Student: The target is a putative glucosamine-6-phosphate isomerase from Brachyspira.

Target sequence: MNIYIADSYQDYTVFTAKHILNFLEKKQEKKEKLYISVSSQDDTKDIYKEIIENVKNYKINFKNIFIFQQSEYIGLPPTDKNSKAYLLKENLLSKIDIPEENVFLFDGSGDESQMDKQLDIIKKIGRFDVIWYSLTADSTSAGNERMSSLSSLFRIKTLSEHSINEIKDKFEDESKVPTTVFSMGMGFIDMVDTVLLTSSGINNSCSLRDCLEYGISNSSPLSKLQKHSDVTVIADYESSLRLSSQTVFMKIEKNIK

Starting binder: MEVEFFPDDKNAPKVKLSEEFKGEILALIPANVSPENLEKARKRVRELRKEGYKVVVVYTIRI

The predicted pose of the binder on its target:
Amino acid sequence: MNIYIADSYQDYTVFTAKHILNFLEKKQEKKEKLYISVSSQDDTKDIYKEIIENVKNYKINFKNIFIFQQSEYIGLPPTDKNSKAYLLKENLLSKIDIPEENVFLFDGSGDESQMDKQLDIIKKIGRFDVIWYSLTADSTSAGNERMSSLSSLFRIKTLSEHSINEIKDKFEDESKVPTTVFSMGMGFIDMVDTVLLTSSGINNSCSLRDCLEYGISNSSPLSKLQKHSDVTVIADYESSLRLSSQTVFMKIEKNIK
Amino acid sequence: MEVEFFPDDKNAPKVKLSEEFKGEILALIPANVSPENLEKARKRVRELRKEGYKVVVVYTIRI
């Protein structure tokens, strides 16, 4: 596990964006097609902005990149400005030369058979090249909130009260607020070559500690990353504040008397 | 172009402008660096920023 802690939030956004772009450029030197699952959380907006500002400096063929959405609010079509699909289109997909047939979004207003169709596609390709998780305060990513299964693939998840409260002000009335999502479960950690975890802000500091330093548990579903062989963690200074110094030294020290 | 953070310390890691970072200086600092060398690195970052360089500072905890 490689852990990078940026000195500031600004350094975090720049480093994360360039890390992703460098990863894509280097991977395409070895492999024609890349299959990528990306975060569409609001806290990734600044990272996407840095990606778009810098993408021209990298040799990346987006015609050979395939992007998969991780979760979507049930009840919201992709044209709804409050959908995660809309956010991903606005921040990334409309600004890169990616074919529509290479983009795998959910229609939140459609039926749940979409999950079986996407699962069939992923099983045919075999593995993702990278999954990018963005950590939230409740140790959540893509609807994998506390006590979520560590082995699930695609399923419908009920949003926590905290998650509902974060979005409810975007809607005209309470009856329009989504309470469930299509969700890519933690089982896909077993079907990926590289995992990227990003975390920013003091509110994520407990969740990051729980994810990295405590045992694997469904109380922190992203703690499953501890068993994966190729994990990169990028955090800002504030989100790192609860990490122990022992996490730093465990890989360097114990061979020394 | 390489930029030396610790010009007087032969054992200090050198920082270089990487093609992977495309026009910004990456200061990649091991998290286990001594408090003395950390302060030298921070001082050098401040000097580079005063000279107009964009410097991204990242601590590495692994490897």

All structures and binding effects here are computed predictions rather than measurements. What does K10E, in a binder loop, do?

Tutor: Predicted binding is improved, and this mutant becomes the reference. The charge flips from positive to negative, but neither Lys10 nor Glu10 keeps in touch with the target, so contacts don't explain the gain.

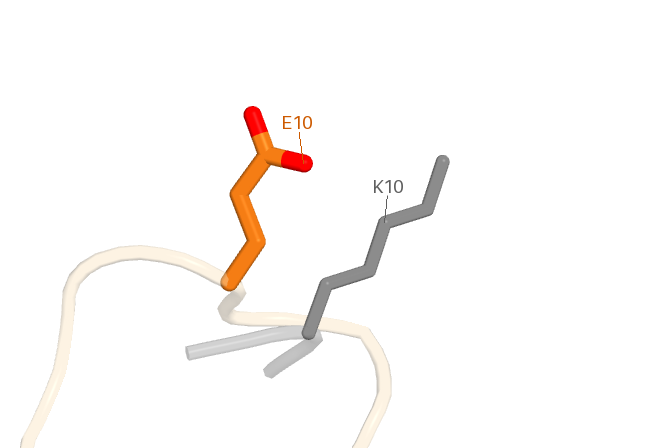
K10E, with the old binder overlaid on the new pose, the old side chain gray and the new orange; target residues, blue in close-ups, are too distant to appear. The close-ups each come from a single predicted structure, whose polar contacts are dashed; the text follows the consensus of the predictions, so the two can differ.

Student: What about Y59A, in the binder's fourth strand?

Tutor: It scores far below the reference. Tyr59 pairs its backbone with target Ile5, lies against target Ile5 and Asp7, and hydrogen-bonds to that aspartate. The mutant cannot be placed reliably on the target, suggesting that the large side chain helps anchor the strand.

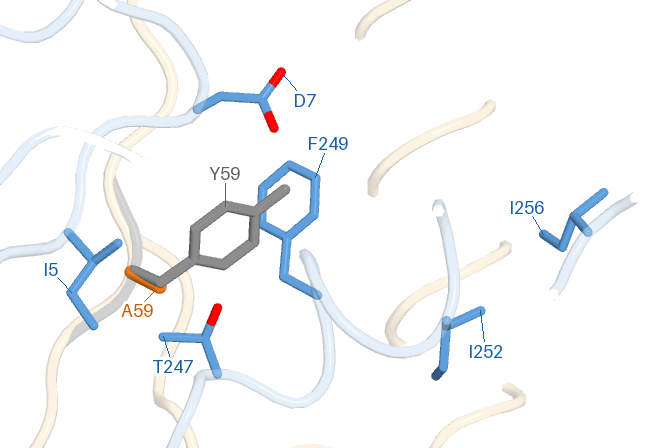
Y59A, with target Ile5, Asp7, Phe249 and Ile252.

Student: And K22Y in a loop, R46H in the first helix, and V58Y and T60V in the fourth strand?

Tutor: Predicted binding is greatly reduced. In the reference, binder Lys22 forms a salt bridge with target Glu25, hydrogen-bonds with target Lys18 and Asn57, and rests against target Tyr58. Binder Val58 and Thr60 meet target Tyr4, Val58 also reaches target Phe15, and Arg46 grazes target Ile256. The mutant has no dependable bound arrangement, and no single mutation can be blamed.

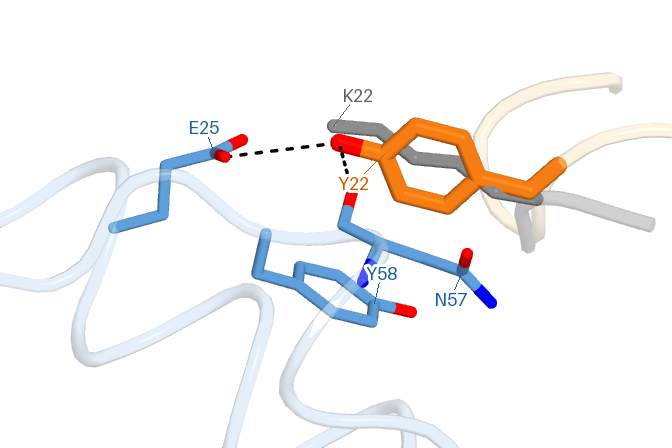
K22Y, with target Glu25, Asn57 and Tyr58.

Student: How does K22V fare with L26F in the third strand and L38R and R46T in the first helix?

Tutor: This mutant is predicted to bind worse. Val22 loses all the lysine's contacts, and Thr46 leaves target Ile256. Phe26 keeps target Phe15 and adds Lys18, while Arg38 trades target Ile252 for Phe249 and a salt bridge with Glu253. The new contacts may not make up for the lost ones, though the effects are entangled.

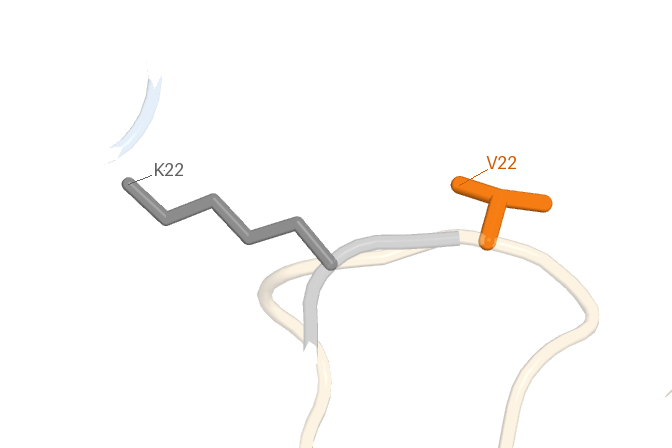
K22V, with the old binder overlaid on the new pose and no target residue near enough to draw.

Student: What happens with the loop mutation N32D?

Tutor: It scores below the reference. An amide becomes a negative carboxylate, but neither side chain holds a steady contact with the target in this comparison, leaving the drop unexplained.

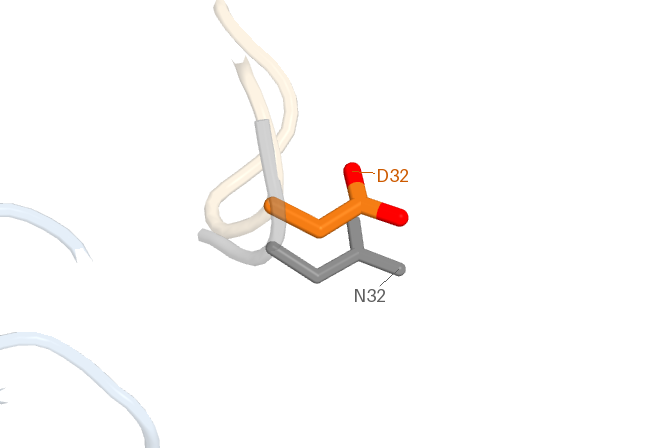
N32D, with no target residue within drawing range.

Student: Suppose R46H comes with R62W, in the fourth strand?

Tutor: Predicted binding is reduced. Arg62 only brushes target Met1 and Asn2, whereas Trp62 settles against Asn2. Meanwhile, binder positions 42, 46 and 57 lose touch with target Ile256. That loss may contribute, but either mutation could be responsible.

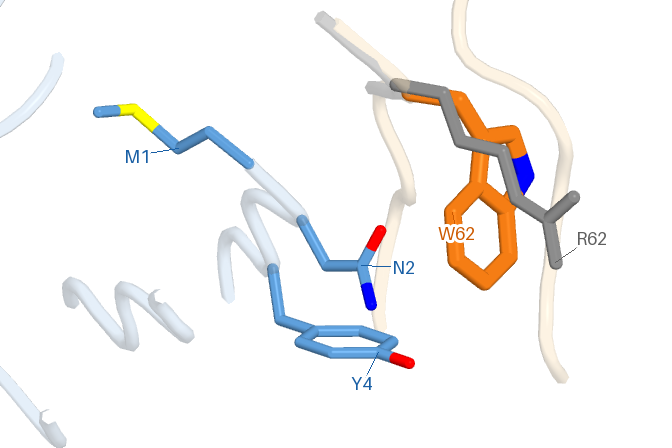
R62W, with target Met1, Asn2 and Tyr4.

Student: What does L38F do alone?

Tutor: The mutant is predicted to bind worse. Both Leu38 and Phe38 lie against target Ile252. Elsewhere, binder Arg42 gains a salt bridge with target Asp7, and binder Val57 loses target Ile256. Perhaps the bulkier ring shifts how the helix sits.

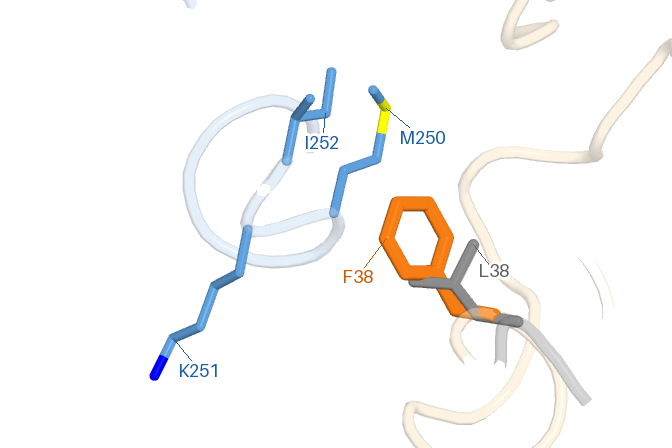
L38F, with target Met250, Lys251 and Ile252.

Student: And L38A together with the loop mutation F21I?

Tutor: That pair scores far below the reference. Ile21 keeps the phenylalanine's contacts with target Phe15 and Lys18, but Ala38 no longer reaches target Ile252, and binder Lys22 stops leaning on target Asn57. Given L38F, leucine may be the best-fitting size tried at 38, although the branched isoleucine at 21 could also hurt.

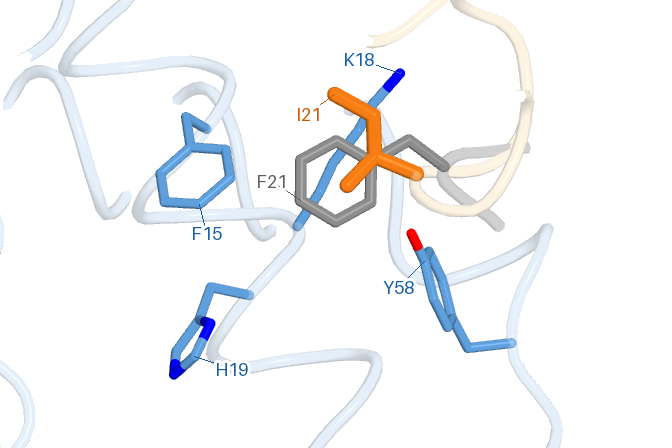
F21I, with target Phe15, Lys18, His19 and Tyr58.

Student: How about E24D, in the same loop?

Tutor: Predicted binding is essentially unchanged, so the reference still carries only K10E. Asp24 keeps the salt bridge that Glu24 makes with target Lys18, so the shorter acid apparently suffices. Binder Lys22 loses its backbone hydrogen bond to that lysine, while binder Leu28 gains contact with target Tyr4.

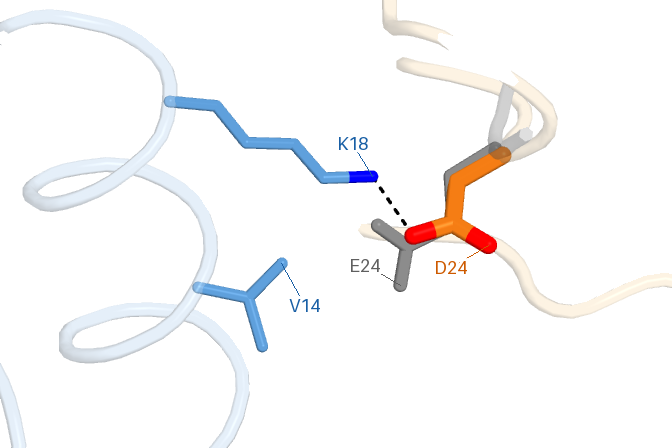
E24D, with target Val14 and Lys18.

Student: What about E20D and E24S in the loop, plus T60E and R62K in the fourth strand?

Tutor: This mutant scores above the reference, and all four mutations carry forward. Glu60 lies against target Tyr4 as Thr60 does, but adds a hydrogen bond, and binder Leu28 also meets that ring. Ser24 replaces the salt bridge to target Lys18 with a hydrogen bond. Asp20 loses a faint touch on target Asn22, and Lys62, like the arginine, skims target Met1 and Asn2. The gain comes despite losing the salt bridge to target Glu25 and some contact with target Ile256. The Tyr4 bond is a plausible cause, but no mutant isolates it.

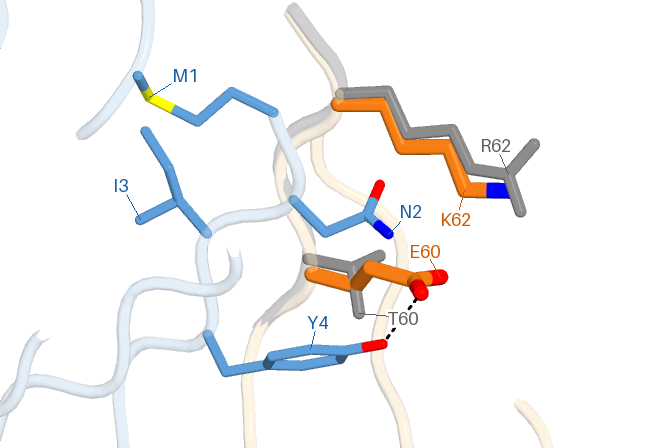
T60E and R62K, with target Met1, Asn2, Ile3 and Tyr4.

Student: What do I29W, in the third strand, and A31S, in the following loop, do?

Tutor: They sharply reduce predicted binding. Neither Ile29 nor Trp29 steadily engages the target, and Ser31 adds only glancing contact with target Val248 and Ile252. The contacts don't account for this drop. Tryptophan might disturb the binder's own fold, but that is conjecture.

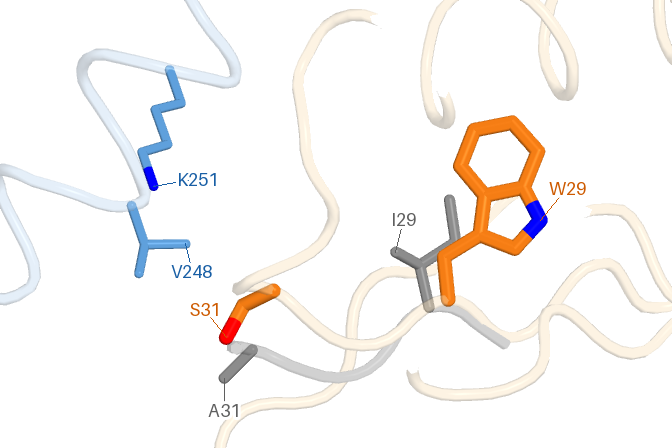
A31S and I29W, with target Val248 and Lys251.

Student: And F21Y and S24Q, with Y59P and I61M in the fourth strand?

Tutor: The mutant is predicted to bind far worse, and its placement is too uncertain to read new contacts. In the reference, binder Phe21 and Ser24 engage target Lys18, while Tyr59 and Ile61 pair their backbones with target Ile5 and Ile3. Proline lacks the backbone NH used in strand pairing, making it a likely culprit, though the other mutations may contribute.

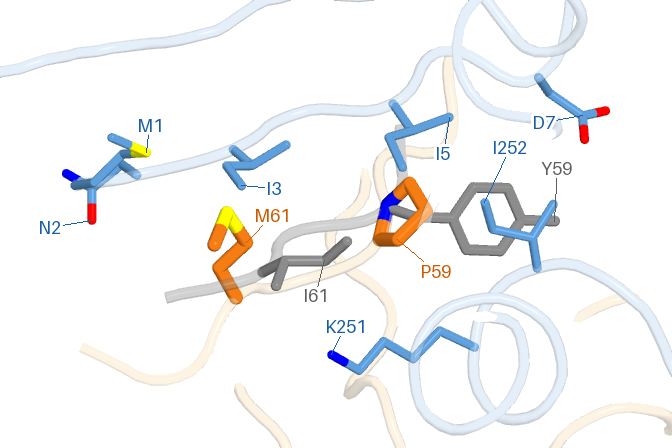
Y59P and I61M, overlaid on the earlier design's pose, with target Ile3, Ile5 and Asp7.

Student: How does Y59W with I61L compare?

Tutor: It scores below the reference. Both positions keep their backbone pairing, but Trp59 loses the tyrosine's contact and hydrogen bond with target Asp7, and Leu61 retains target Ile3 while losing Ile5. Side-chain fit seems to matter even when the strands stay paired.

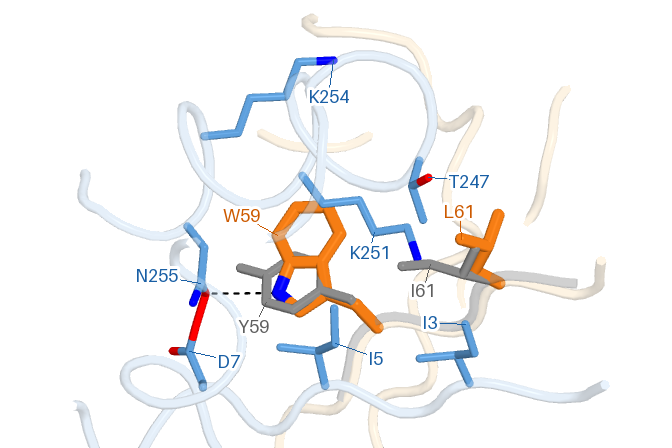
Y59W and I61L, with target Ile3, Ile5 and Asp7.

Student: What about L26Q with Y59F?

Tutor: Predicted binding is reduced by a wide margin. Phe59 keeps the backbone bond to target Ile5, but loses the snug fit against Ile5 and Asp7 and the hydrogen bond to Asp7. Gln26 still meets target Phe15, now offering a polar side chain in place of leucine. The missing hydroxyl, the added polarity or both could be costly.

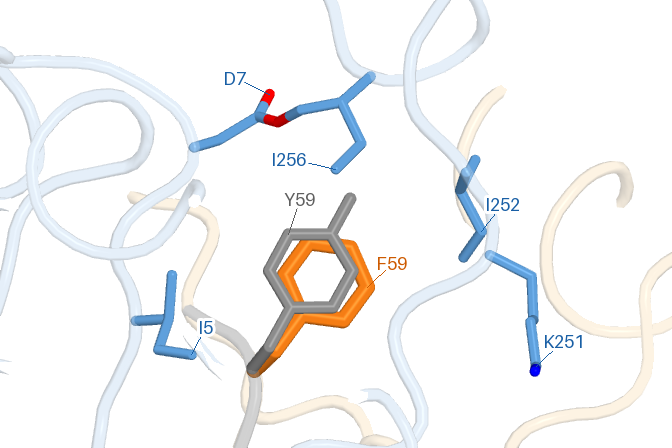
Y59F, with target Ile5, Asp7, Ile252 and Ile256.

Student: And the loop mutations F21L and Y53K?

Tutor: This mutant is predicted to bind better and becomes the reference. Leu21 sits against target Phe15 and Lys18 like Phe21, though without its backbone hydrogen bond. Neither Tyr53 nor Lys53 has a lasting target contact. Binder Lys22 regains its salt bridge with target Glu25, and binder Asn32 meets target Phe249. Leucine may let the loop settle differently, but the credit cannot be divided.

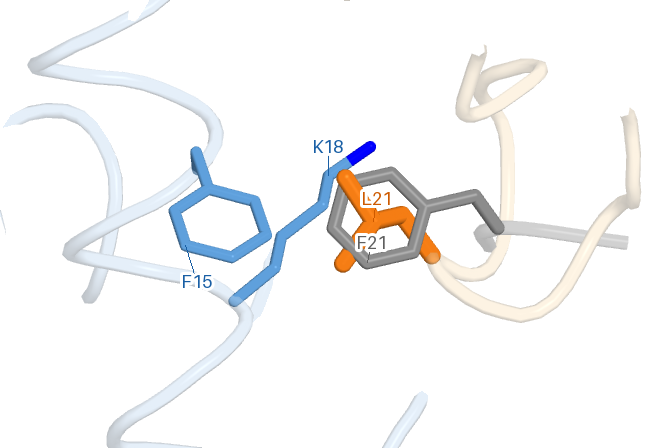
F21L, with target Phe15 and Lys18.

Student: Which design is best overall?

Tutor: That one, carrying K10E, E20D, F21L, E24S, Y53K, T60E and R62K. It is predicted to bind far better than the start, with a confidently modelled interface.

Its sequence is: MEVEFFPDDENAPKVKLSEDLKGSILALIPANVSPENLEKARKRVRELRKEGKKVVVVYEIKI

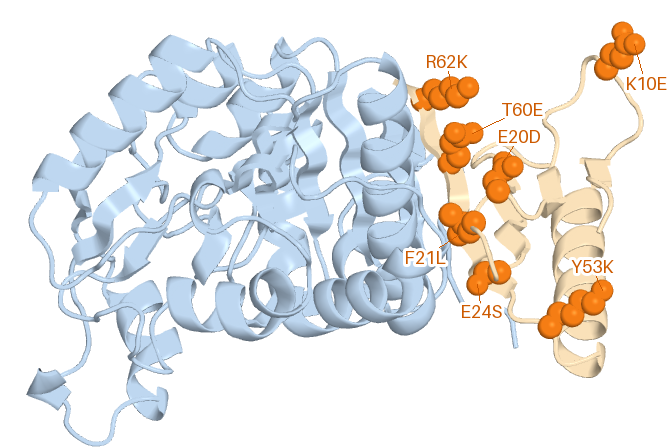
The final complex, with the target pale blue, the binder pale orange and side chains that differ from the start as orange spheres.

Student: So what does this target want from a binder?

Tutor: The predictions favor a strand paired with the target's N-terminal segment, with binder Val57, Tyr59, Ile61 and Ile63 bonding backbone to backbone with target Asp7, Ile5, Ile3 and Met1. Tyrosine suits position 59, offering both a ring and a hydroxyl; every mutant replacing it scores lower. Isoleucine at 61 spans target Ile3 and Ile5, and glutamate at 60 can hydrogen-bond to target Tyr4.

Along the target's nearby helix, they favor hydrophobic binder residues Leu21, Leu26 and Val58 against target Phe15. Polar partners surround this patch: binder Lys22 for target Glu25, serine or an acid at 24 for target Lys18, and Arg49, never varied, for target Asp11. Leucine is favored at binder position 38, near target Ile252.

They disfavor alanine at 59, phenylalanine at 38 and aspartate at 32, each tested alone. With less certainty, because the mutations come in groups, they also argue against proline in the pairing strand, replacing Lys22, a polar residue at 26 and a bulky one at 29.